Researcher: The target is a nucleotide-binding protein from Desulfurococcaceae, possibly just one domain of it. Its sequence is: MGRVVLDTSVVAKSVLAPPRYLERDIYKREIETRQKIRVILSLLEKMNYKVFFPKAGIIEVASVLKRSGMPREHVLKVVESLNNTFIVIDEDVVYDKALEVALTTAPSGFDTYFLALALLTDSLLVTDDKGMANQARRLRLNVIFVRETSTEEIRAKLLGQ

The starting binder is a nanobody, numbered sequentially along its chain: QVQLQESGGGLVQAGGSLRLSCAASGSTGRVYINDWDRQAPGKQRELVATIFSYDVLAYADSVKGRFTISRDNAKNTVYLQMNSLKPEDTAVYYCNARVKGERVPGRDYWGQGTQVTVSS

The predicted pose of the binder on its target:
Amino acid sequence: MGRVVLDTSVVAKSVLAPPRYLERDIYKREIETRQKIRVILSLLEKMNYKVFFPKAGIIEVASVLKRSGMPREHVLKVVESLNNTFIVIDEDVVYDKALEVALTTAPSGFDTYFLALALLTDSLLVTDDKGMANQARRLRLNVIFVRETSTEEIRAKLLGQ
Amino acid sequence: QVQLQESGGGLVQAGGSLRLSCAASGSTGRVYINDWDRQAPGKQRELVATIFSYDVLAYADSVKGRFTISRDNAKNTVYLQMNSLKPEDTAVYYCNARVKGERVPGRDYWGQGTQVTVSS
């Protein structure tokens, strides 16, 4: 049974449409990225993947969604869905590994928890944040950097385990 | 290389307790992630609890406060203490060991399962 960690960028893009004001080439990339994220989520469900998520990440998602203009009631429904769908891991469980990661590659604070969780659970990390992907590679994690990974490669990674 | 043996399942009345054991044999001494999963008839397999070494990583919401996962590294055994059992806990319980190999990324090993039946 497969194991995955999704970061905030993937979760946020799964529920938000790209802003229409983006430059043309960037907008096209974001549309394609969102389509790939939907393929990923479908495959994770079909293959019954264990999806781990740090509890602090739920707060980060809520903040991102609210700042993007999502109504409060809708944000709360997304938060509820994450808690019901993902295996949510408390920070105290992740803390010691997160400190080790912080001292090894010095990622940003939230990135540290996602990277530590992927290490603790021996999970594939899925992100659309370049900084997160670079840190994951330095830690020798298996990673999908969504915008730079073809749909064919995504399928191979998720189905090949 | 690693073989898992579950034990401790059976029939119990609602409100009762059971303790499941999962003993590992074969290659040992590497970092283990251990899961207990369960599968009720006609349902998808779901995670019940997961532990890394001695650190509990998660419980399913439906079992929090009632079930406790623990590990005895000296005996290479993981346990699931199940208290305040409910009929909805009726399922086949599977243990897993995820072993990080020296030459291979993590590999899962599964036991054959043990039936837990909770009568009302």
């Amino acid at each position: 049974m497969g194991r995955v960690v999704l970061d905030t960028s993937v979760v946020a893009k799964s529920v938000l449409a790209p802003p229409r004001y983006l430059e043309r080439d960037i907008y096209k990339r974001e549309i394609e990225t969102r389509q790939k994220i939907r393929v990923i989520l479908s495959l994770l469900e079909k293959m019954n993947y264990k999806v781990f998520f740090p509890k602090a990440g739920i707060i980060e998602v809520a903040s991102v969604l609210k700042r993007s203009g999502m109504p409060r009631e809708h944000v709360l429904k997304v938060v509820e869905s994450l808690n019901n769908t993902f295996i949510v891991i408390d920070e105290d469980v992740v803390y010691d590994k997160a400190l080790e990661v912080a001292l090894t590659t010095a990622p940003s604070g939230f990135d540290t928890y996602f990277l530590a969780l992927a290490l603790l659970t021996d999970s594939l990390l899925v992100t659309d944040d370049k900084g997160m992907a670079n840190q994951a590679r330095r830690l020798r994690l298996n990673v999908i950097f969504v915008r730079e990974t073809s749909t064919e490669e995504i399928r191979a990674k998720l189905l090949g385990q | 290389q690693v073989q898992l043996q579950e034990s401790g399942g059976g029939l119990v009345q609602a409100g009762g307790s059971l303790r499941l054991s999962c003993a590992a044999s074969g290659s040992t001494g590497r970092v283990y992630i251990n899961d207990w999963d369960r599968q009720a008839p006609g349902k998808q397999r779901e995670l019940v609890a997961t532990i890394f070494s001695y650190d509990v990583l998660a419980y399913a919401d439906s079992v929090k406060g009632r079930f406790t996962i623990s590990r005895d590294n000296a005996k290479n055994t993981v346990y699931l203490q199940m208290n305040s059992l409910k009929p909805e806990d009726t399922a086949v319980y599977y243990c897993n060991a995820r072993v990080k190999g020296e030459r291979v990324p993590g590999r899962d090993y599964w036991g054959q399962g043990t039936q837990v039946t909770v009568s009302s």

Where does it sit?

Modeller: Across a patch of the target combining strand residues R3, K50 and I87, helix residues V93, L120 and T121, and loop residues M1 and D122. All structures and binding changes here are computed, with no measurement to confirm them.

Researcher: Suppose the binder gets I to P at position 33, R to N at 98 and K to R at 100. What happens?

Modeller: Predicted binding weakens greatly, and no reliable pose emerges. Originally, I33 in CDR1 rests on target T121, while CDR3's R98 and K100 touch target D122, R98 through a salt bridge. Asparagine lacks that charge and proline restricts the backbone, but their effects can't be separated.

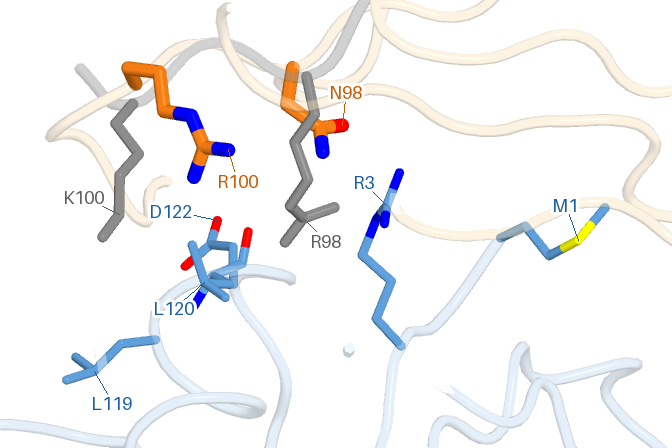
R to N at 98 and K to R at 100, overlaid on the earlier pose near target R3 and D122, with old side chains gray, new ones orange and target residues blue. Each close-up shows one of several predicted models, with close polar atoms joined by dashes; the description keeps to bonds found in a majority of the models.

Researcher: Does D to N at position 35, with F to I at 52 and K to R at 100, hurt binding?

Modeller: Yes, badly, in the prediction. Binder D35 in CDR1 forms salt bridges with target R3 and K50, and binder F52 in CDR2 lies against target L120. The candidate has no dependable placement, perhaps partly because neutral asparagine gives up those bridges.

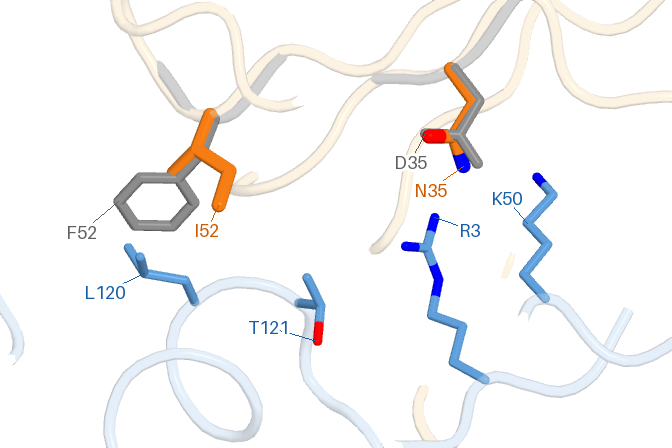
F to I at 52 and D to N at 35, overlaid on the earlier pose near target R3, K50 and L120.

Researcher: With I to V at position 33, F to L at 52 and R to Q at 98, is the binder stronger or weaker?

Modeller: Much weaker, as modelled, with its position uncertain. Three side chains shrink, which may loosen their fit against target T121, L120 and D122.

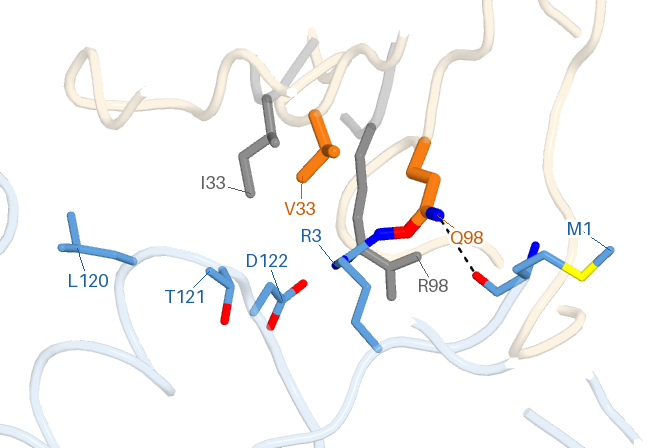
R to Q at 98 and I to V at 33, near target R3, T121 and D122.

Researcher: Do V to L at position 56 and G to R at 106 reduce the hold?

Modeller: Yes, the predicted hold drops sharply. Binder V56 in CDR2 only grazes target V93, as CDR3's G106 does D122. No trustworthy pose remains; added bulk or lost glycine flexibility could be responsible.

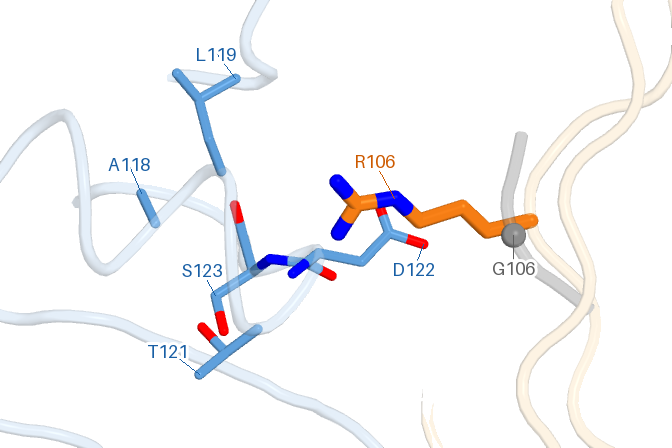
G to R at 106, overlaid on the earlier pose near target T121 and D122.

Researcher: Suppose we introduce I to V at position 33, L to R at 57 and R to Y at 98?

Modeller: Binding would likely be far weaker, and the docking becomes uncertain. Binder L57 in CDR2 leans on target V93, a hydrophobic partner that arginine may suit poorly, though the contacts at T121 and D122 change too.

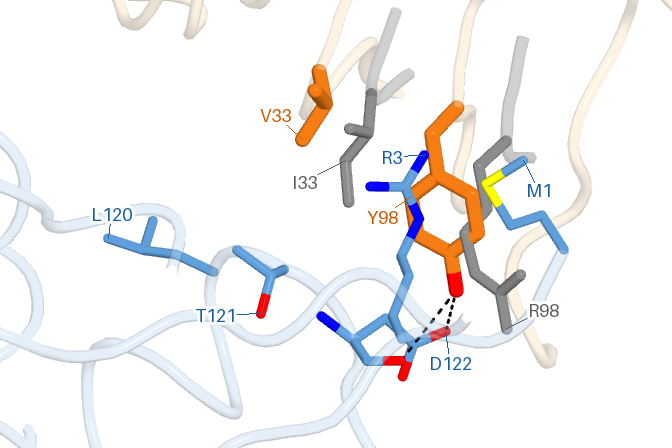
R to Y at 98 and I to V at 33, near target R3, T121 and D122.

Researcher: Is there a cost to I to K at position 33 with R to L at 98?

Modeller: Yes, a large predicted one, with no settled pose. Lysine puts a charge where isoleucine meets target T121, and leucine's side chain cannot hydrogen-bond to target D122. Either might matter.

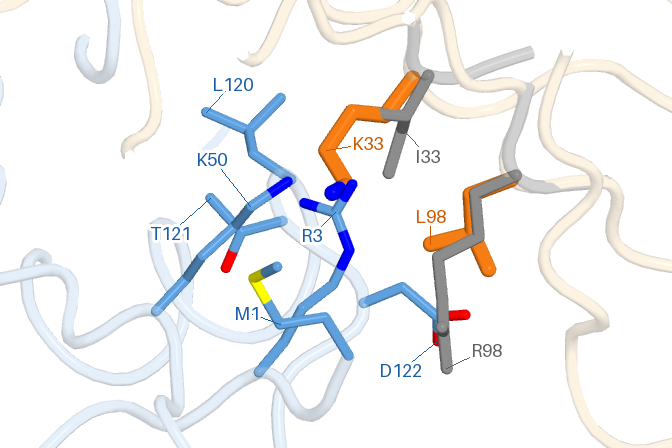
R to L at 98 and I to K at 33, overlaid on the earlier pose near target R3, T121 and D122.

Researcher: Stronger or weaker with T to D at position 50 and K to N at 100?

Modeller: Far weaker by prediction, and not reliably placed. Binder T50 in CDR2 just brushes the target's F52, so aspartate may put a charge beside a nonpolar ring. Asparagine also shortens the side chain meeting target D122.

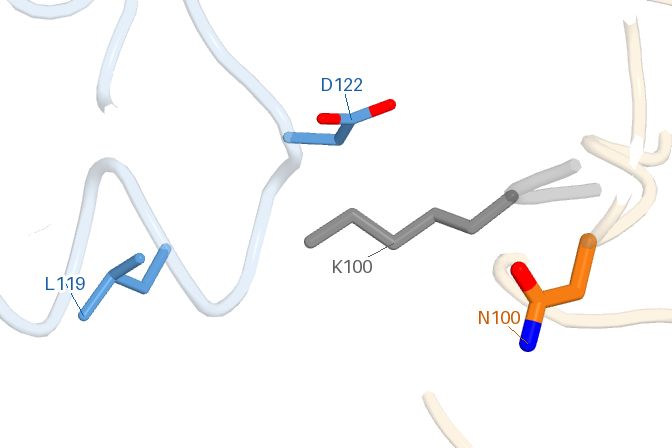
K to N at 100, overlaid on the earlier pose near target L119 and D122.

Researcher: Does Y to R at position 32 loosen the hold?

Modeller: Yes, the computed hold is greatly reduced, and the pose is in doubt. Binder Y32 in CDR1 has no consistent target contact, so contacts don't explain this. It might support the loop's shape.

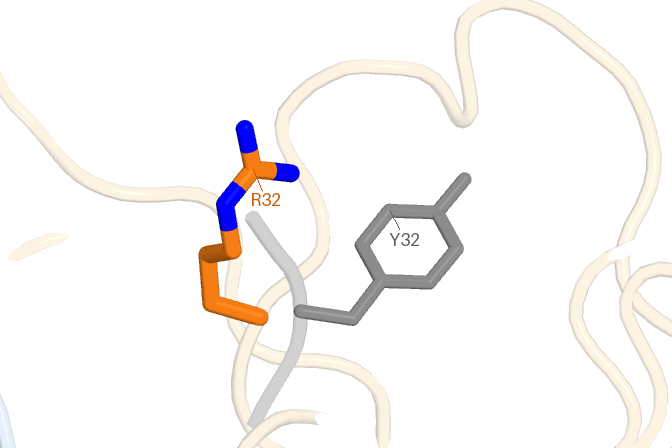
Y to R at 32, with no target residue near enough to draw.

Researcher: What would I to W at position 33 and G to N at 106 do?

Modeller: Binding would probably weaken a great deal, leaving no convincing pose. Tryptophan may crowd target T121, where isoleucine fits, or the CDR3 loop may need glycine beside target D122.

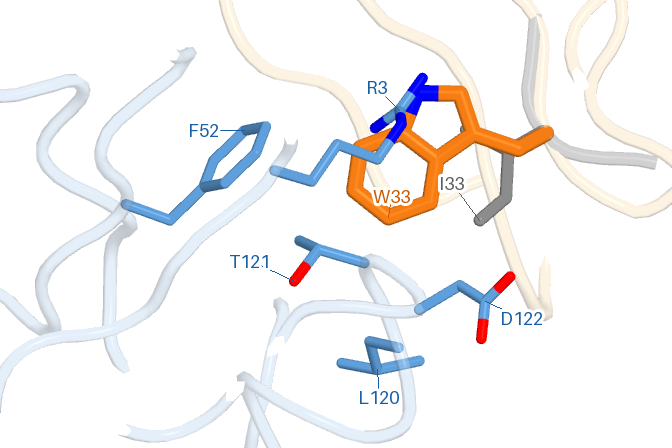
I to W at 33, overlaid on the earlier pose near target L120, T121 and D122.

Researcher: Does D to R at position 35 hurt?

Modeller: Yes, predicted binding suffers, and the placement is unreliable. The binder's aspartate pairs with target R3 and K50, so arginine probably turns attraction into repulsion.

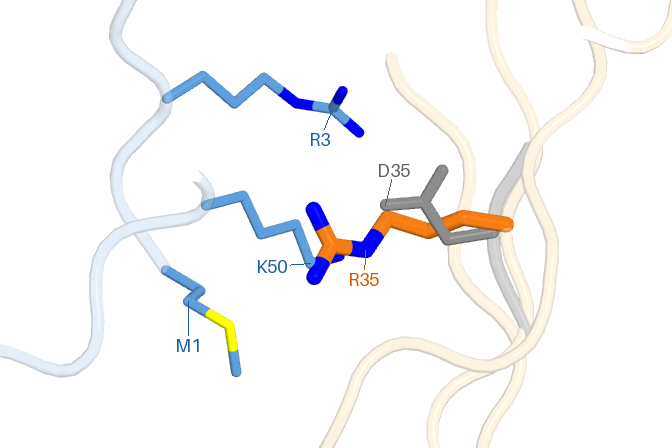
D to R at 35, overlaid on the earlier pose near target R3 and K50.

Researcher: How would you call I to V at position 33, R to N at 98 and K to R at 100?

Modeller: Much weaker, as computed, again without a credible pose. This repeats the first candidate with valine replacing proline, so proline isn't needed for the loss. The shorter side chains facing target T121 and D122 remain suspects. The starting binder is still the best design so far.

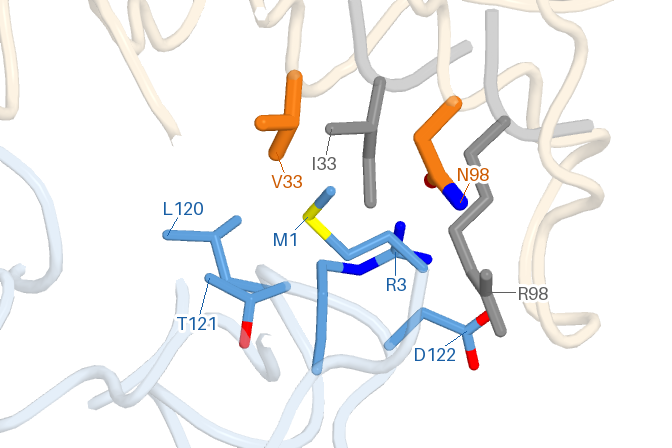
R to N at 98 and I to V at 33, near target R3, T121 and D122.

Researcher: Does R to H at position 98 reduce the hold?

Modeller: No, the predicted hold becomes firmer, making this the best design so far. Arginine bridges to target D122 but also sits close to the positive target R3. Histidine touches and hydrogen-bonds to both, plausibly easing that repulsion while still satisfying two polar partners. Binder D108 gains a salt bridge with R3, and the backbone of binder G101 a hydrogen bond to D122, although binder L57 leaves target V93.

The earlier substitutions at 98 all came with changes at 33, so they don't show that only histidine fits.

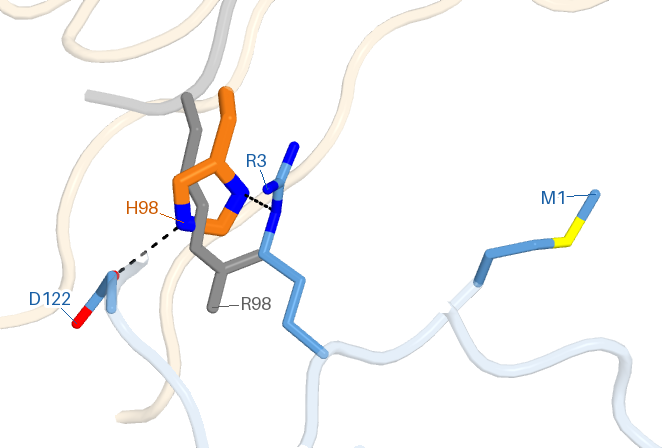
R to H at 98, near target M1, R3 and D122.

Researcher: Keeping H98, suppose we add G to Y at position 101?

Modeller: Binding would probably weaken, so glycine stays. Its backbone hydrogen bond to target D122 disappears, and tyrosine finds no lasting contact, perhaps because it reshapes CDR3. A new salt bridge from binder K100 to D122 apparently doesn't compensate.

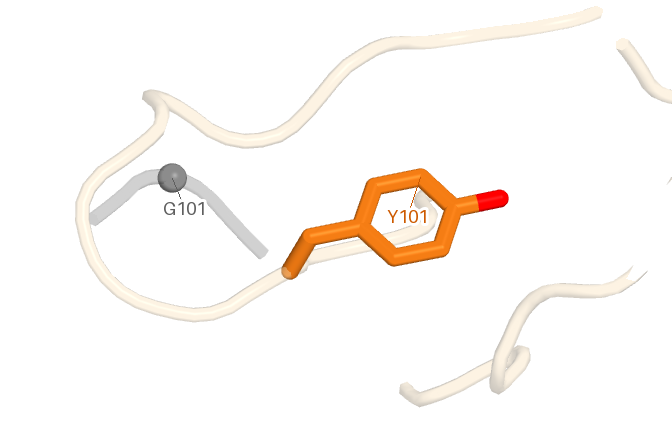
G to Y at 101, with the old binder overlaid on the new pose and no target residue near enough to draw.

Researcher: Do F to M at position 52 and E to R at 102 hurt binding?

Modeller: No, they are predicted to help greatly, and both join H98 in the best design so far. Binder F52 rests on target L120, whereas methionine reaches I89, L120 and T121. Its flexible, unbranched chain may follow this largely hydrophobic surface better. Binder S53 now nestles against L120 and hydrogen-bonds to its backbone, while binder G101 loses its bond to D122 and binder I33 a contact with R3.

Neither residue at 102 in CDR3 steadily touches the target. That points toward methionine, but neither substitution is tested alone.

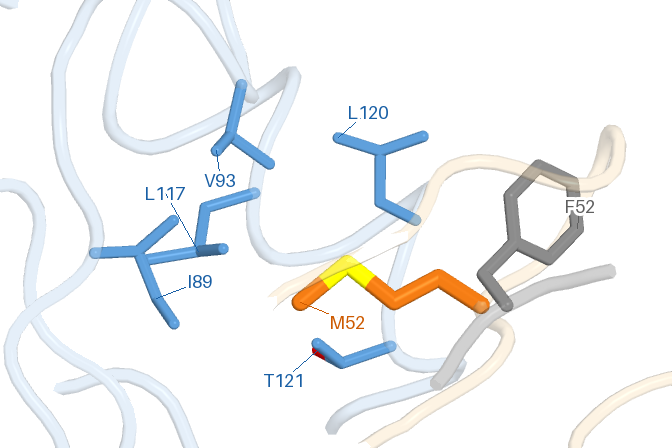
F to M at 52, near target I89, V93, L120 and T121.

Researcher: Stronger or weaker with Y to W at position 32, I to N at 33 and G to E at 106?

Modeller: Far weaker in the prediction, with no secure pose, so none is kept. Y32 has no regular target partner, I33 lies on target T121 and G106 skims target D122. Asparagine may pack less well, and glutamate may repel D122.

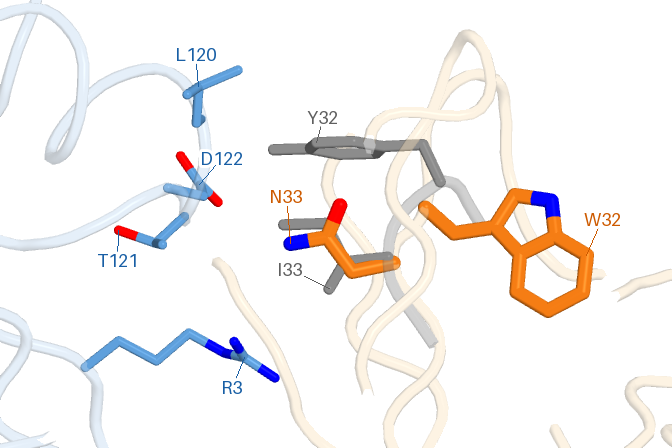
I to N at 33 and Y to W at 32, overlaid on the earlier pose near target T121 and D122.

Researcher: Do S to K at position 53, K to P at 100 and P to L at 105 reduce the hold?

Modeller: No, the modelled hold tightens, and all three are kept. Lysine in CDR2 loses serine's side-chain hydrogen bond but retains the packing and backbone-to-backbone bond with target L120. Proline at 100 only grazes target D122, which lysine pressed against. Leucine in CDR3 trades proline's contact with target Q161 for L124 and N142. That new packing may help, though the credit can't be divided.

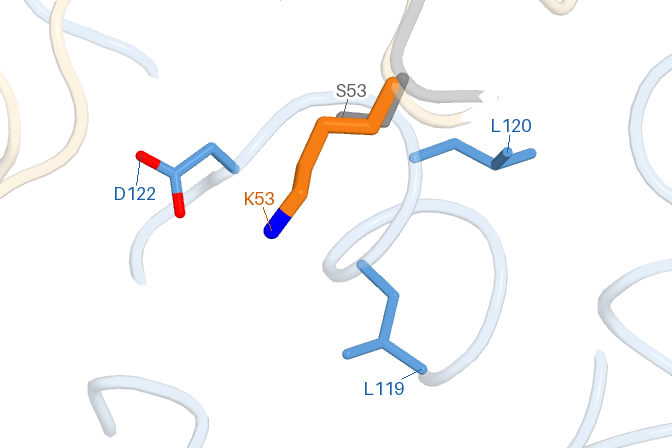
S to K at 53, near target L119, L120 and D122.

Researcher: Which design is best overall?

Modeller: That candidate, carrying M52, K53, H98, P100, R102 and L105. It has a confidently modelled interface and is predicted to bind far better than the start. Its sequence is: QVQLQESGGGLVQAGGSLRLSCAASGSTGRVYINDWDRQAPGKQRELVATIMKYDVLAYADSVKGRFTISRDNAKNTVYLQMNSLKPEDTAVYYCNAHVPGRRVLGRDYWGQGTQVTVSS

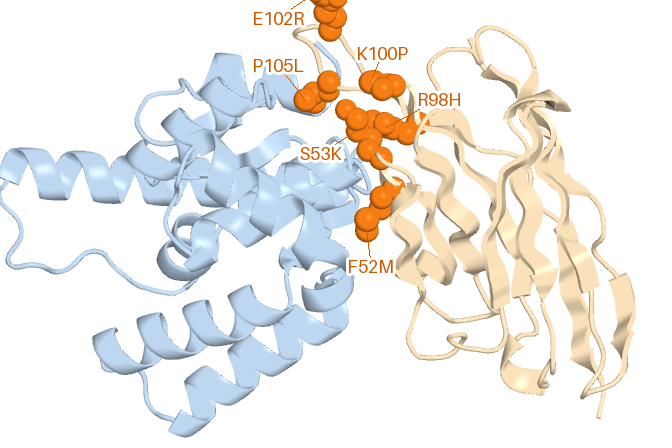
The final complex, with the target pale blue, the binder pale orange and side chains differing from the start as orange spheres.

Researcher: What does this target want from a binder?

Modeller: The predictions favor acidic side chains at binder positions 35, 37 and 108, facing target R3 and K50, and histidine at 98 linking R3 and D122. They favor flexible hydrophobic packing from 52 onto target I89, V93, L120 and T121, a backbone bond from 53 to L120, and leucine at 105 against L124 and N142.

They disfavor arginine at 32 or 35 and tyrosine at 101. Keeping binder I33 and G106 also looks prudent: every candidate changing either is predicted to be far weaker, though always with other substitutions present.